A minibinder against Rhodobacterales dihydroorotate dehydrogenase

The surface covered by the binder lay near the amino terminus of the target, dihydroorotate dehydrogenase from Rhodobacterales, whose sequence here may represent one domain. It ran from a helix through a short, exposed strand and a loop into another helical stretch. The binder had 64 residues. All structures were computed, and each change in binding was a prediction rather than a measurement.

Target sequence: MLIFKILRRPDWDAFRAAGATAGFGIDLVDGFIHFSTAAQVAETAARHFATQSDLVLLALQADALGADLKWEPSRGNALFPHLYRPMTLSDVLWDKSLPLGLSGHIFPEGLW

Starting binder: QSEEERKRIRKLFRELAKFNIKIAKELRKKAKKKGLDVSFSFNAMLKGNEVYFVVFLKITPLNQ

At the start, Phe42, Ala44 and Leu46 in the binder's first strand made backbone hydrogen bonds along the target from Ala20 to Gly25. The binder's helix rested against target Leu28 and Val29, while its second strand reached target Pro10, Ala14 and Leu28. Every mutation was made in the binder, and each variant was built from, and compared with, the best design so far.

The first variant put asparagine in place of Phe42, which had shared a backbone hydrogen bond with target Gly25 and lain against both Gly25 and Leu28. It ranked worse and was set aside. No reliable binding arrangement emerged, but a small polar amide was probably a poor substitute for a ring beside leucine.

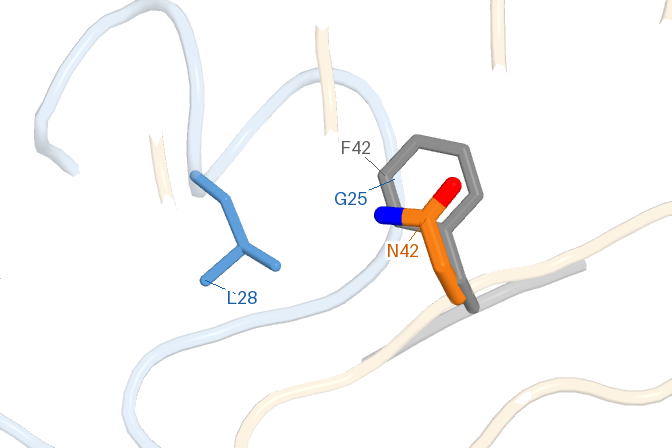
Asparagine in place of Phe42 near target Gly25 and Leu28, with the old side chain gray, the new one orange and target residues blue. In every panel, a dashed line is a polar contact in that particular model; the text follows the consensus of the predictions, so the two can differ.

Next came glutamate in place of Arg14 and methionine in place of Ala44. The helix arginine had touched target Val29 and hydrogen bonded to its backbone. The alanine had touched target Leu28 and bonded through its backbone to target Thr21, Ala22 and Gly23. Predicted affinity decreased sharply, and the binder could not be placed with confidence. Charge reversal or crowding of the paired strands could have been responsible.

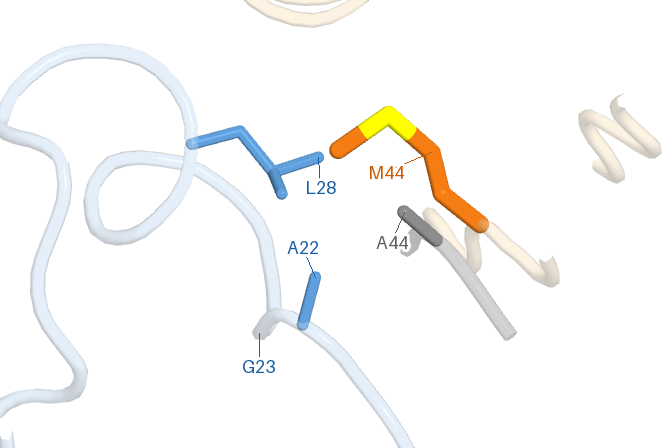
Methionine in place of Ala44, overlaid on the earlier pose, with target Ala22, Gly23 and Leu28.

The same positions, facing target Val29 and Leu28, then received methionine in place of Arg14 and glutamate in place of Ala44. The predicted effect was strongly negative, so the starting design remained. The complex was again uncertain. Burying a carboxylate beside leucine may have been costly, though this could not be separated from losing the arginine.

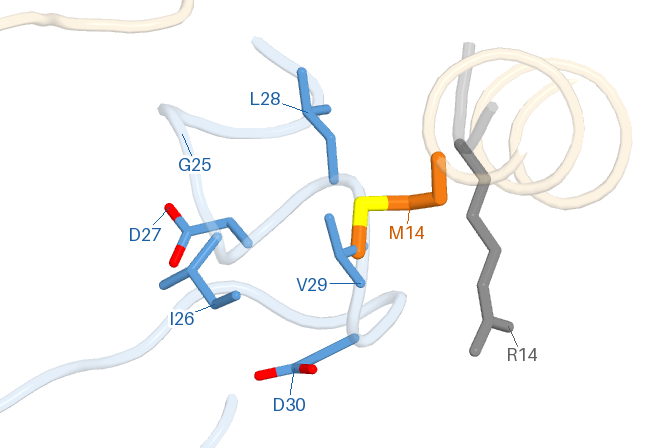
Methionine in place of Arg14, overlaid on the earlier pose, with target Gly25 through Asp30.

Aspartate in place of Ser39 altered a first-strand residue that had only grazed target Arg8. This variant ranked better and became the best design so far. Asp39 lay against Arg8 and formed a salt bridge with it, so complementary charge was the likely benefit. Elsewhere, binder Lys47 gained contact with target Ala18, and binder Leu46 lost contact with target Thr21.

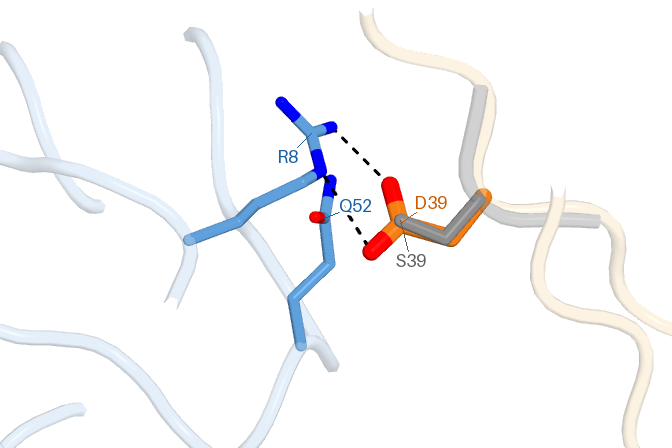
Aspartate in place of Ser39, with target Arg8 and Gln52.

Farther along that strand came valine in place of Met45 and serine in place of Leu46. The methionine had covered target Ala14, Phe15, Ala18, Thr21 and Phe24, while the leucine had touched target Ala20 and Pro86. Predicted affinity increased, and both mutations were kept. Val45 touched only target Ala18, and Ser46 retained just the backbone hydrogen bond to target Ala20. These reduced contacts did not explain the gain, although valine's preference for strands may have helped.

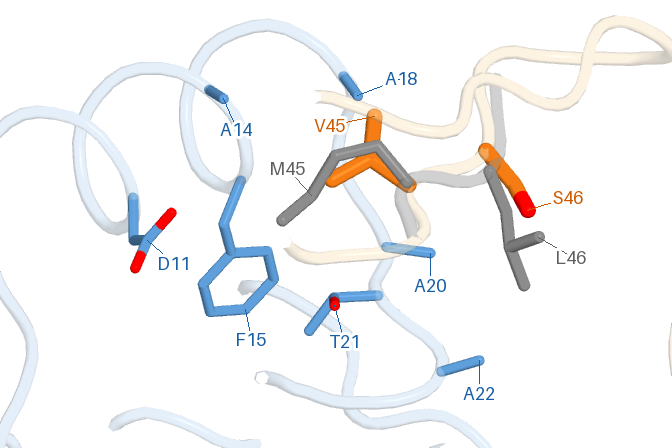
Valine in place of Met45 and serine in place of Leu46, with target residues including Ala14, Phe15, Ala18, Ala20 and Thr21.

Valine in place of Ile21, in the helix, was paired with leucine in place of Lys58, in the second strand. The isoleucine had brushed target Ile26 and Val29, and the lysine had brushed target Ser53. The pair ranked far worse. Neither new residue held a steady contact, and binder Asp39 lost its packing against target Arg8. The old residues may have helped position the binder despite their light touch.

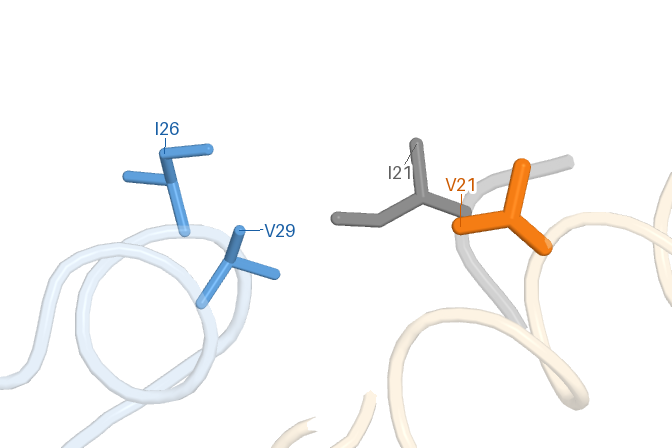
Valine in place of Ile21, with target Ile26 and Val29.

Another variant carried leucine in place of Lys34, a helix residue with no lasting target contact, and tyrosine in place of Phe56, which had rested on target Pro10 and Ala14. Predicted affinity was essentially unchanged, and neither mutation was kept. Tyr56 still met Pro10 but no longer Ala14, suggesting some tolerance at this second-strand position.

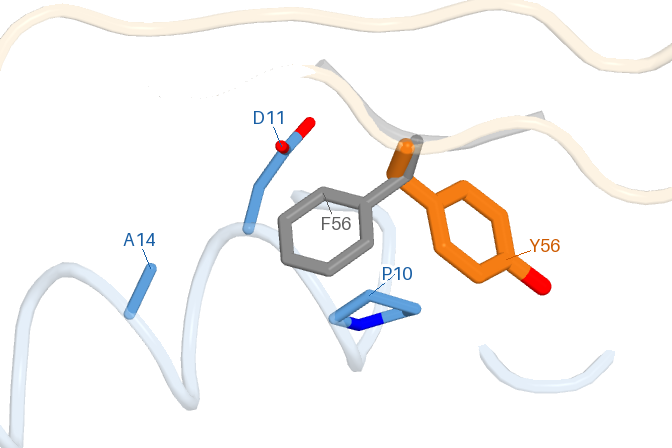
Tyrosine in place of Phe56, with target Pro10, Asp11 and Ala14.

Methionine in place of Phe40 and alanine in place of Val51 changed residues in the first and second strands that had not steadily engaged the target. The predicted effect was positive, and both were carried forward. The new side chains did not engage it either, so contacts offered no explanation. An adjustment within the binder's own fold was one possibility.

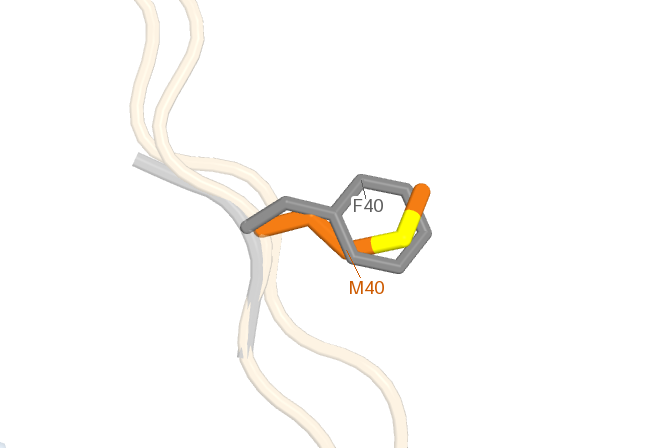
Methionine in place of Phe40, with no target residue near enough to draw.

Methionine in place of Arg14 was then combined with tyrosine in place of Phe42. By this stage the arginine simply leaned on target Val29, while the phenylalanine still covered target Gly25 and Leu28. The variant ranked far worse. Yet Met14 touched both Leu28 and Val29, and Tyr42 preserved the old contacts, including the backbone bond. The cause was not evident from these contacts, and might have been the lost charge or the added hydroxyl.

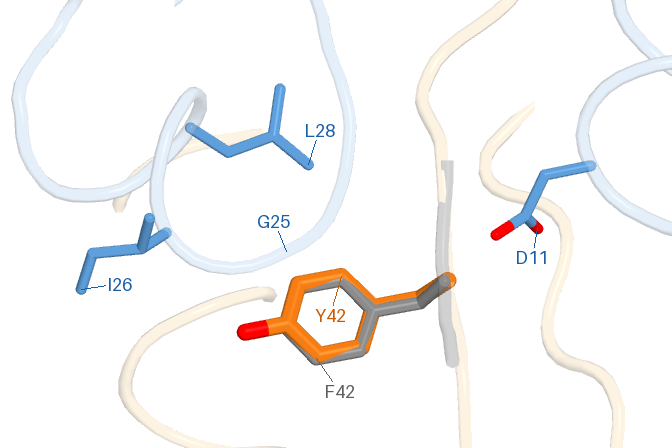
Tyrosine in place of Phe42, with target Asp11, Gly25, Ile26 and Leu28.

The next mutations were glutamine in place of Asn43 and lysine in place of Glu50. In the best design so far, the asparagine hydrogen bonded to target Thr21 and touched target Phe24, while the second-strand glutamate had no steady partner on the target. Predicted affinity increased, and both were retained. Gln43 kept those contacts and added a hydrogen bond to the backbone of target Asp11. Binder Val45 also gained contact with Thr21, and binder Phe56 with Asp11. Glutamine's longer reach plausibly helped, but Lys50, though lacking steady contact, could have contributed through its charge.

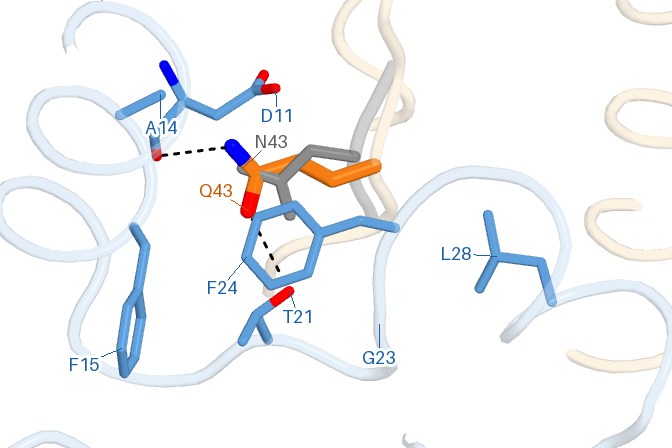
Glutamine in place of Asn43, with target residues including Asp11, Thr21 and Phe24.

Methionine in place of Asp39, the salt-bridge partner of target Arg8, came with phenylalanine in place of Lys47, which had touched target Ala18. The predicted effect was large and negative. No dependable arrangement of the complex was found. Removing the charge pair was a likely cause, although the new ring could also have interfered.

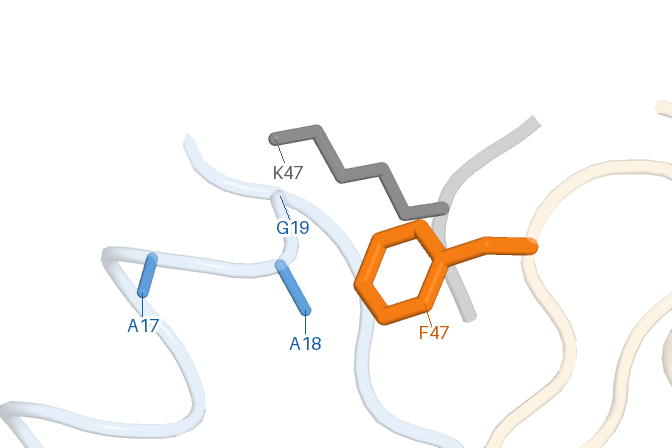
Phenylalanine in place of Lys47, overlaid on the earlier pose, with target Ala17, Ala18 and Gly19.

Glycine in place of Gln43 was tried with isoleucine in place of Leu57. The glutamine had engaged target Asp11, Thr21 and Phe24, whereas the second-strand leucine had no persistent target contact. The variant ranked about the same and was not adopted. Gly43 only skimmed the surface, and Ile57 remained uninvolved. Binder Val45 traded target Thr21 for Ala14 and Phe15, while binder Phe42 and Phe56 lost their packing on target Leu28 and Asp11, respectively. The valine's repacking may have offset the losses, and the glutamine's hydrogen bonds appeared dispensable.

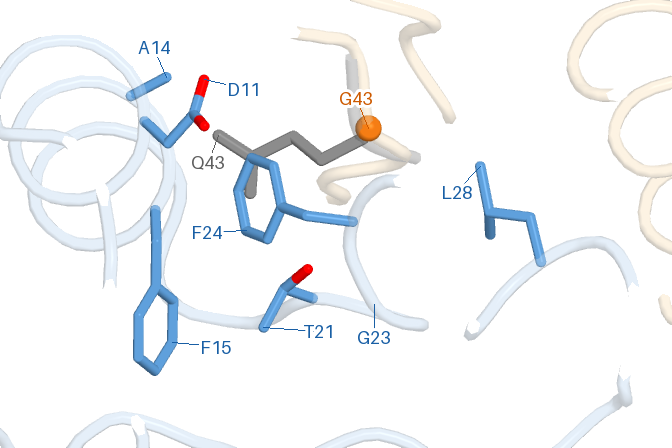
Glycine in place of Gln43, with target residues including Asp11, Thr21, Gly23, Phe24 and Leu28.

Glutamate in place of Lys18, a helix residue lying on target Val29, accompanied alanine in place of Asp39, opposite target Arg8. Predicted affinity decreased greatly, and the binder's position became uncertain. Alanine could not sustain the salt bridge, but the reversed charge on the helix may have mattered too.

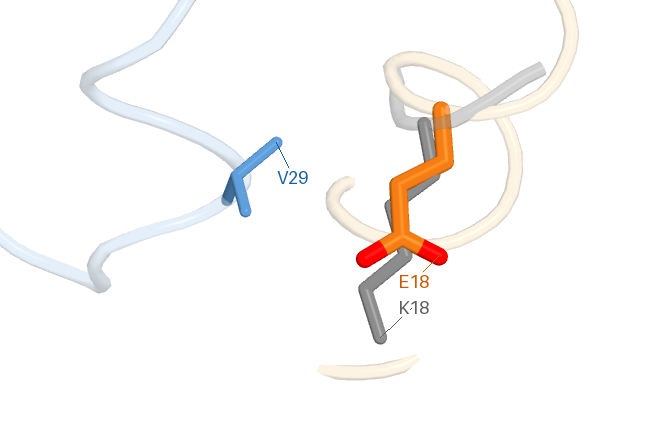
Glutamate in place of Lys18, overlaid on the earlier pose, with target Val29.

Glutamine in place of Phe42 changed only the residue covering target Gly25 and Leu28. It ranked far worse. The backbone bond to Gly25 survived, but the packing on both residues disappeared, and binder Phe56 lost contact with target Asp11. Backbone pairing alone seemed insufficient here without the nonpolar ring.

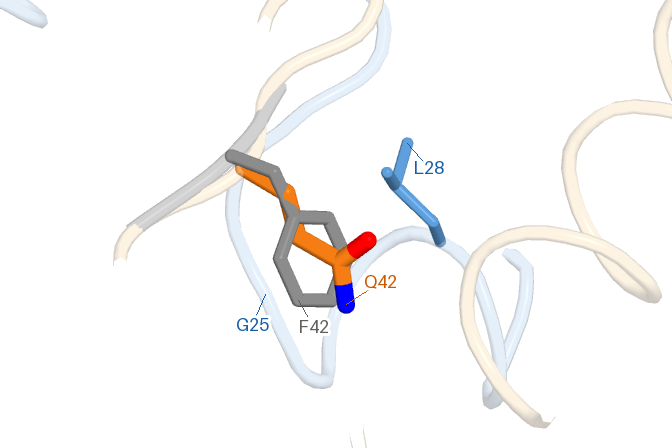
Glutamine in place of Phe42, with target Gly25 and Leu28.

With leucine in place of Arg14, the helix residue resting on target Val29, predicted affinity decreased steeply. The complex could not be modelled reliably. Because this mutation stood alone, it suggested that arginine supplied something beyond nonpolar contact, perhaps reach or positive charge near target Asp30.

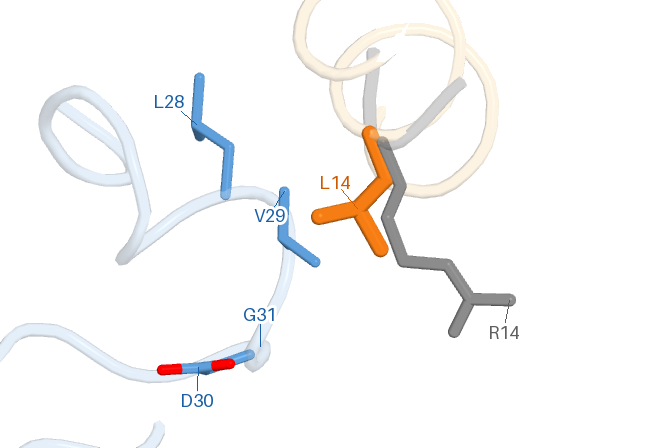
Leucine in place of Arg14, overlaid on the earlier pose, with target Leu28, Val29, Asp30 and Gly31.

Phenylalanine in place of Arg14 put an aromatic ring at the same position beside target Val29. The predicted effect was strongly negative. The binder shifted, Phe14 only grazed target Leu28, and binder Phe53 lost its contact with that leucine. A rigid ring apparently could not stand in for the flexible, charged side chain.

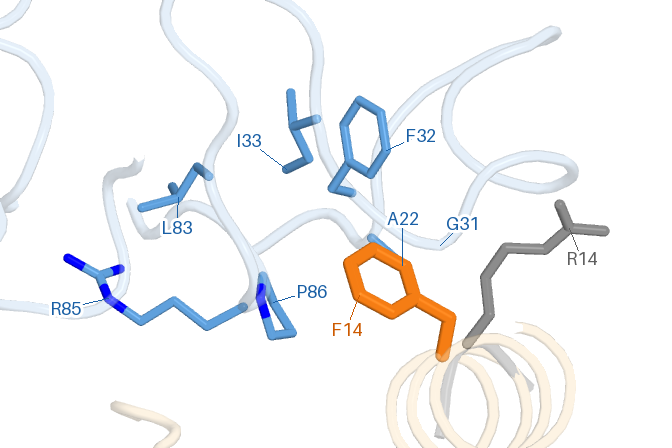
Phenylalanine in place of Arg14, with the old binder overlaid on the new pose and target residues including Gly31, Phe32, Ile33 and Arg85.

Tyrosine in place of Phe13, a helix residue lightly touching target Leu28, was joined by asparagine in place of Asp39, the partner of target Arg8. This variant ranked far worse and gave no trustworthy placement. Asparagine resembled aspartate in shape but lacked its charge, which pointed again to the salt bridge without excluding an effect of the tyrosine.

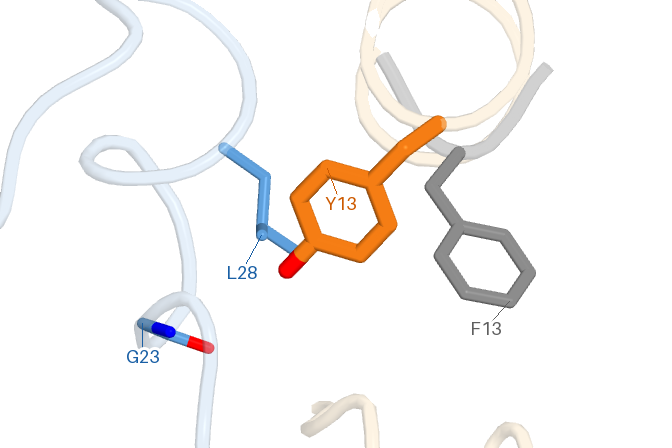
Tyrosine in place of Phe13, overlaid on the earlier pose, with target Gly23 and Leu28.

Valine in place of Phe42 and tyrosine in place of Lys47 changed the ring on target Gly25 and Leu28 and the lysine on target Ala18. Predicted affinity decreased markedly. Val42 kept only its backbone bond, and Tyr47 scarcely reached target Ala17 and Ala18. Binder Gln43 gained packing on target Thr21, but binder Ser46 lost its backbone bond to target Ala20. Valine was probably too short to replace the ring, and the strand pairing may also have loosened.

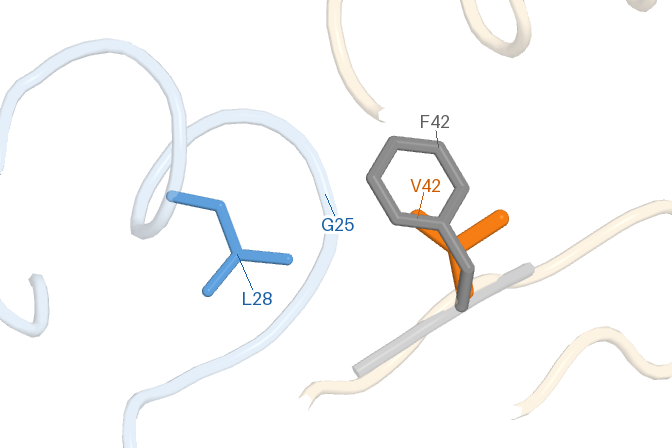
Valine in place of Phe42, with target Gly25 and Leu28.

The best design overall carried the new residues Asp39, Met40, Gln43, Val45, Ser46, Lys50 and Ala51. It ranked far better than the start, and its interface was predicted with confidence.

Final binder: QSEEERKRIRKLFRELAKFNIKIAKELRKKAKKKGLDVDMSFQAVSKGNKAYFVVFLKITPLNQ

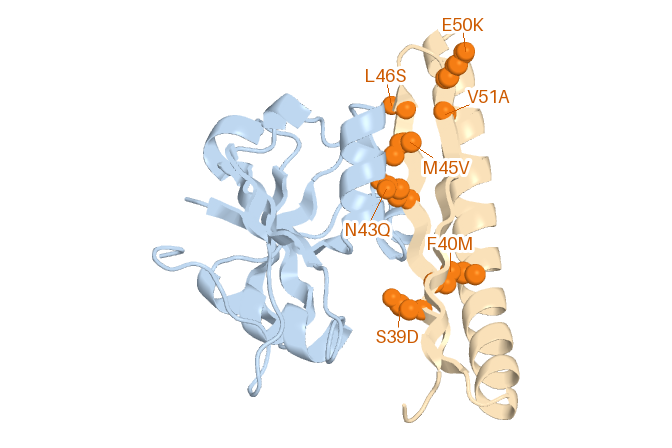
The whole final complex, with the target pale blue, the binder pale orange and side chains that differ from the start as orange spheres.

Taken together, the predictions favored a binder strand paired with the target from Ala20 to Gly25 through the backbones of binder positions 42, 44 and 46. Among binder side chains, the clearest preferences were phenylalanine at 42, over target Gly25 and Leu28, and arginine at 14, beside target Val29. Aspartate at 39, opposite target Arg8, was also supported by a mutation made alone. Evidence from paired mutations favored keeping Ala44, Lys18, Ile21 and Lys47 in the binder, and allowed smaller residues at 45 and 46 and some freedom at 43 and 56. The predictions argued against neutralizing position 39, giving up the ring at 42 for a small or polar side chain, and exchanging the arginine at 14 for a hydrophobic residue, however nonpolar its partner on the target looked.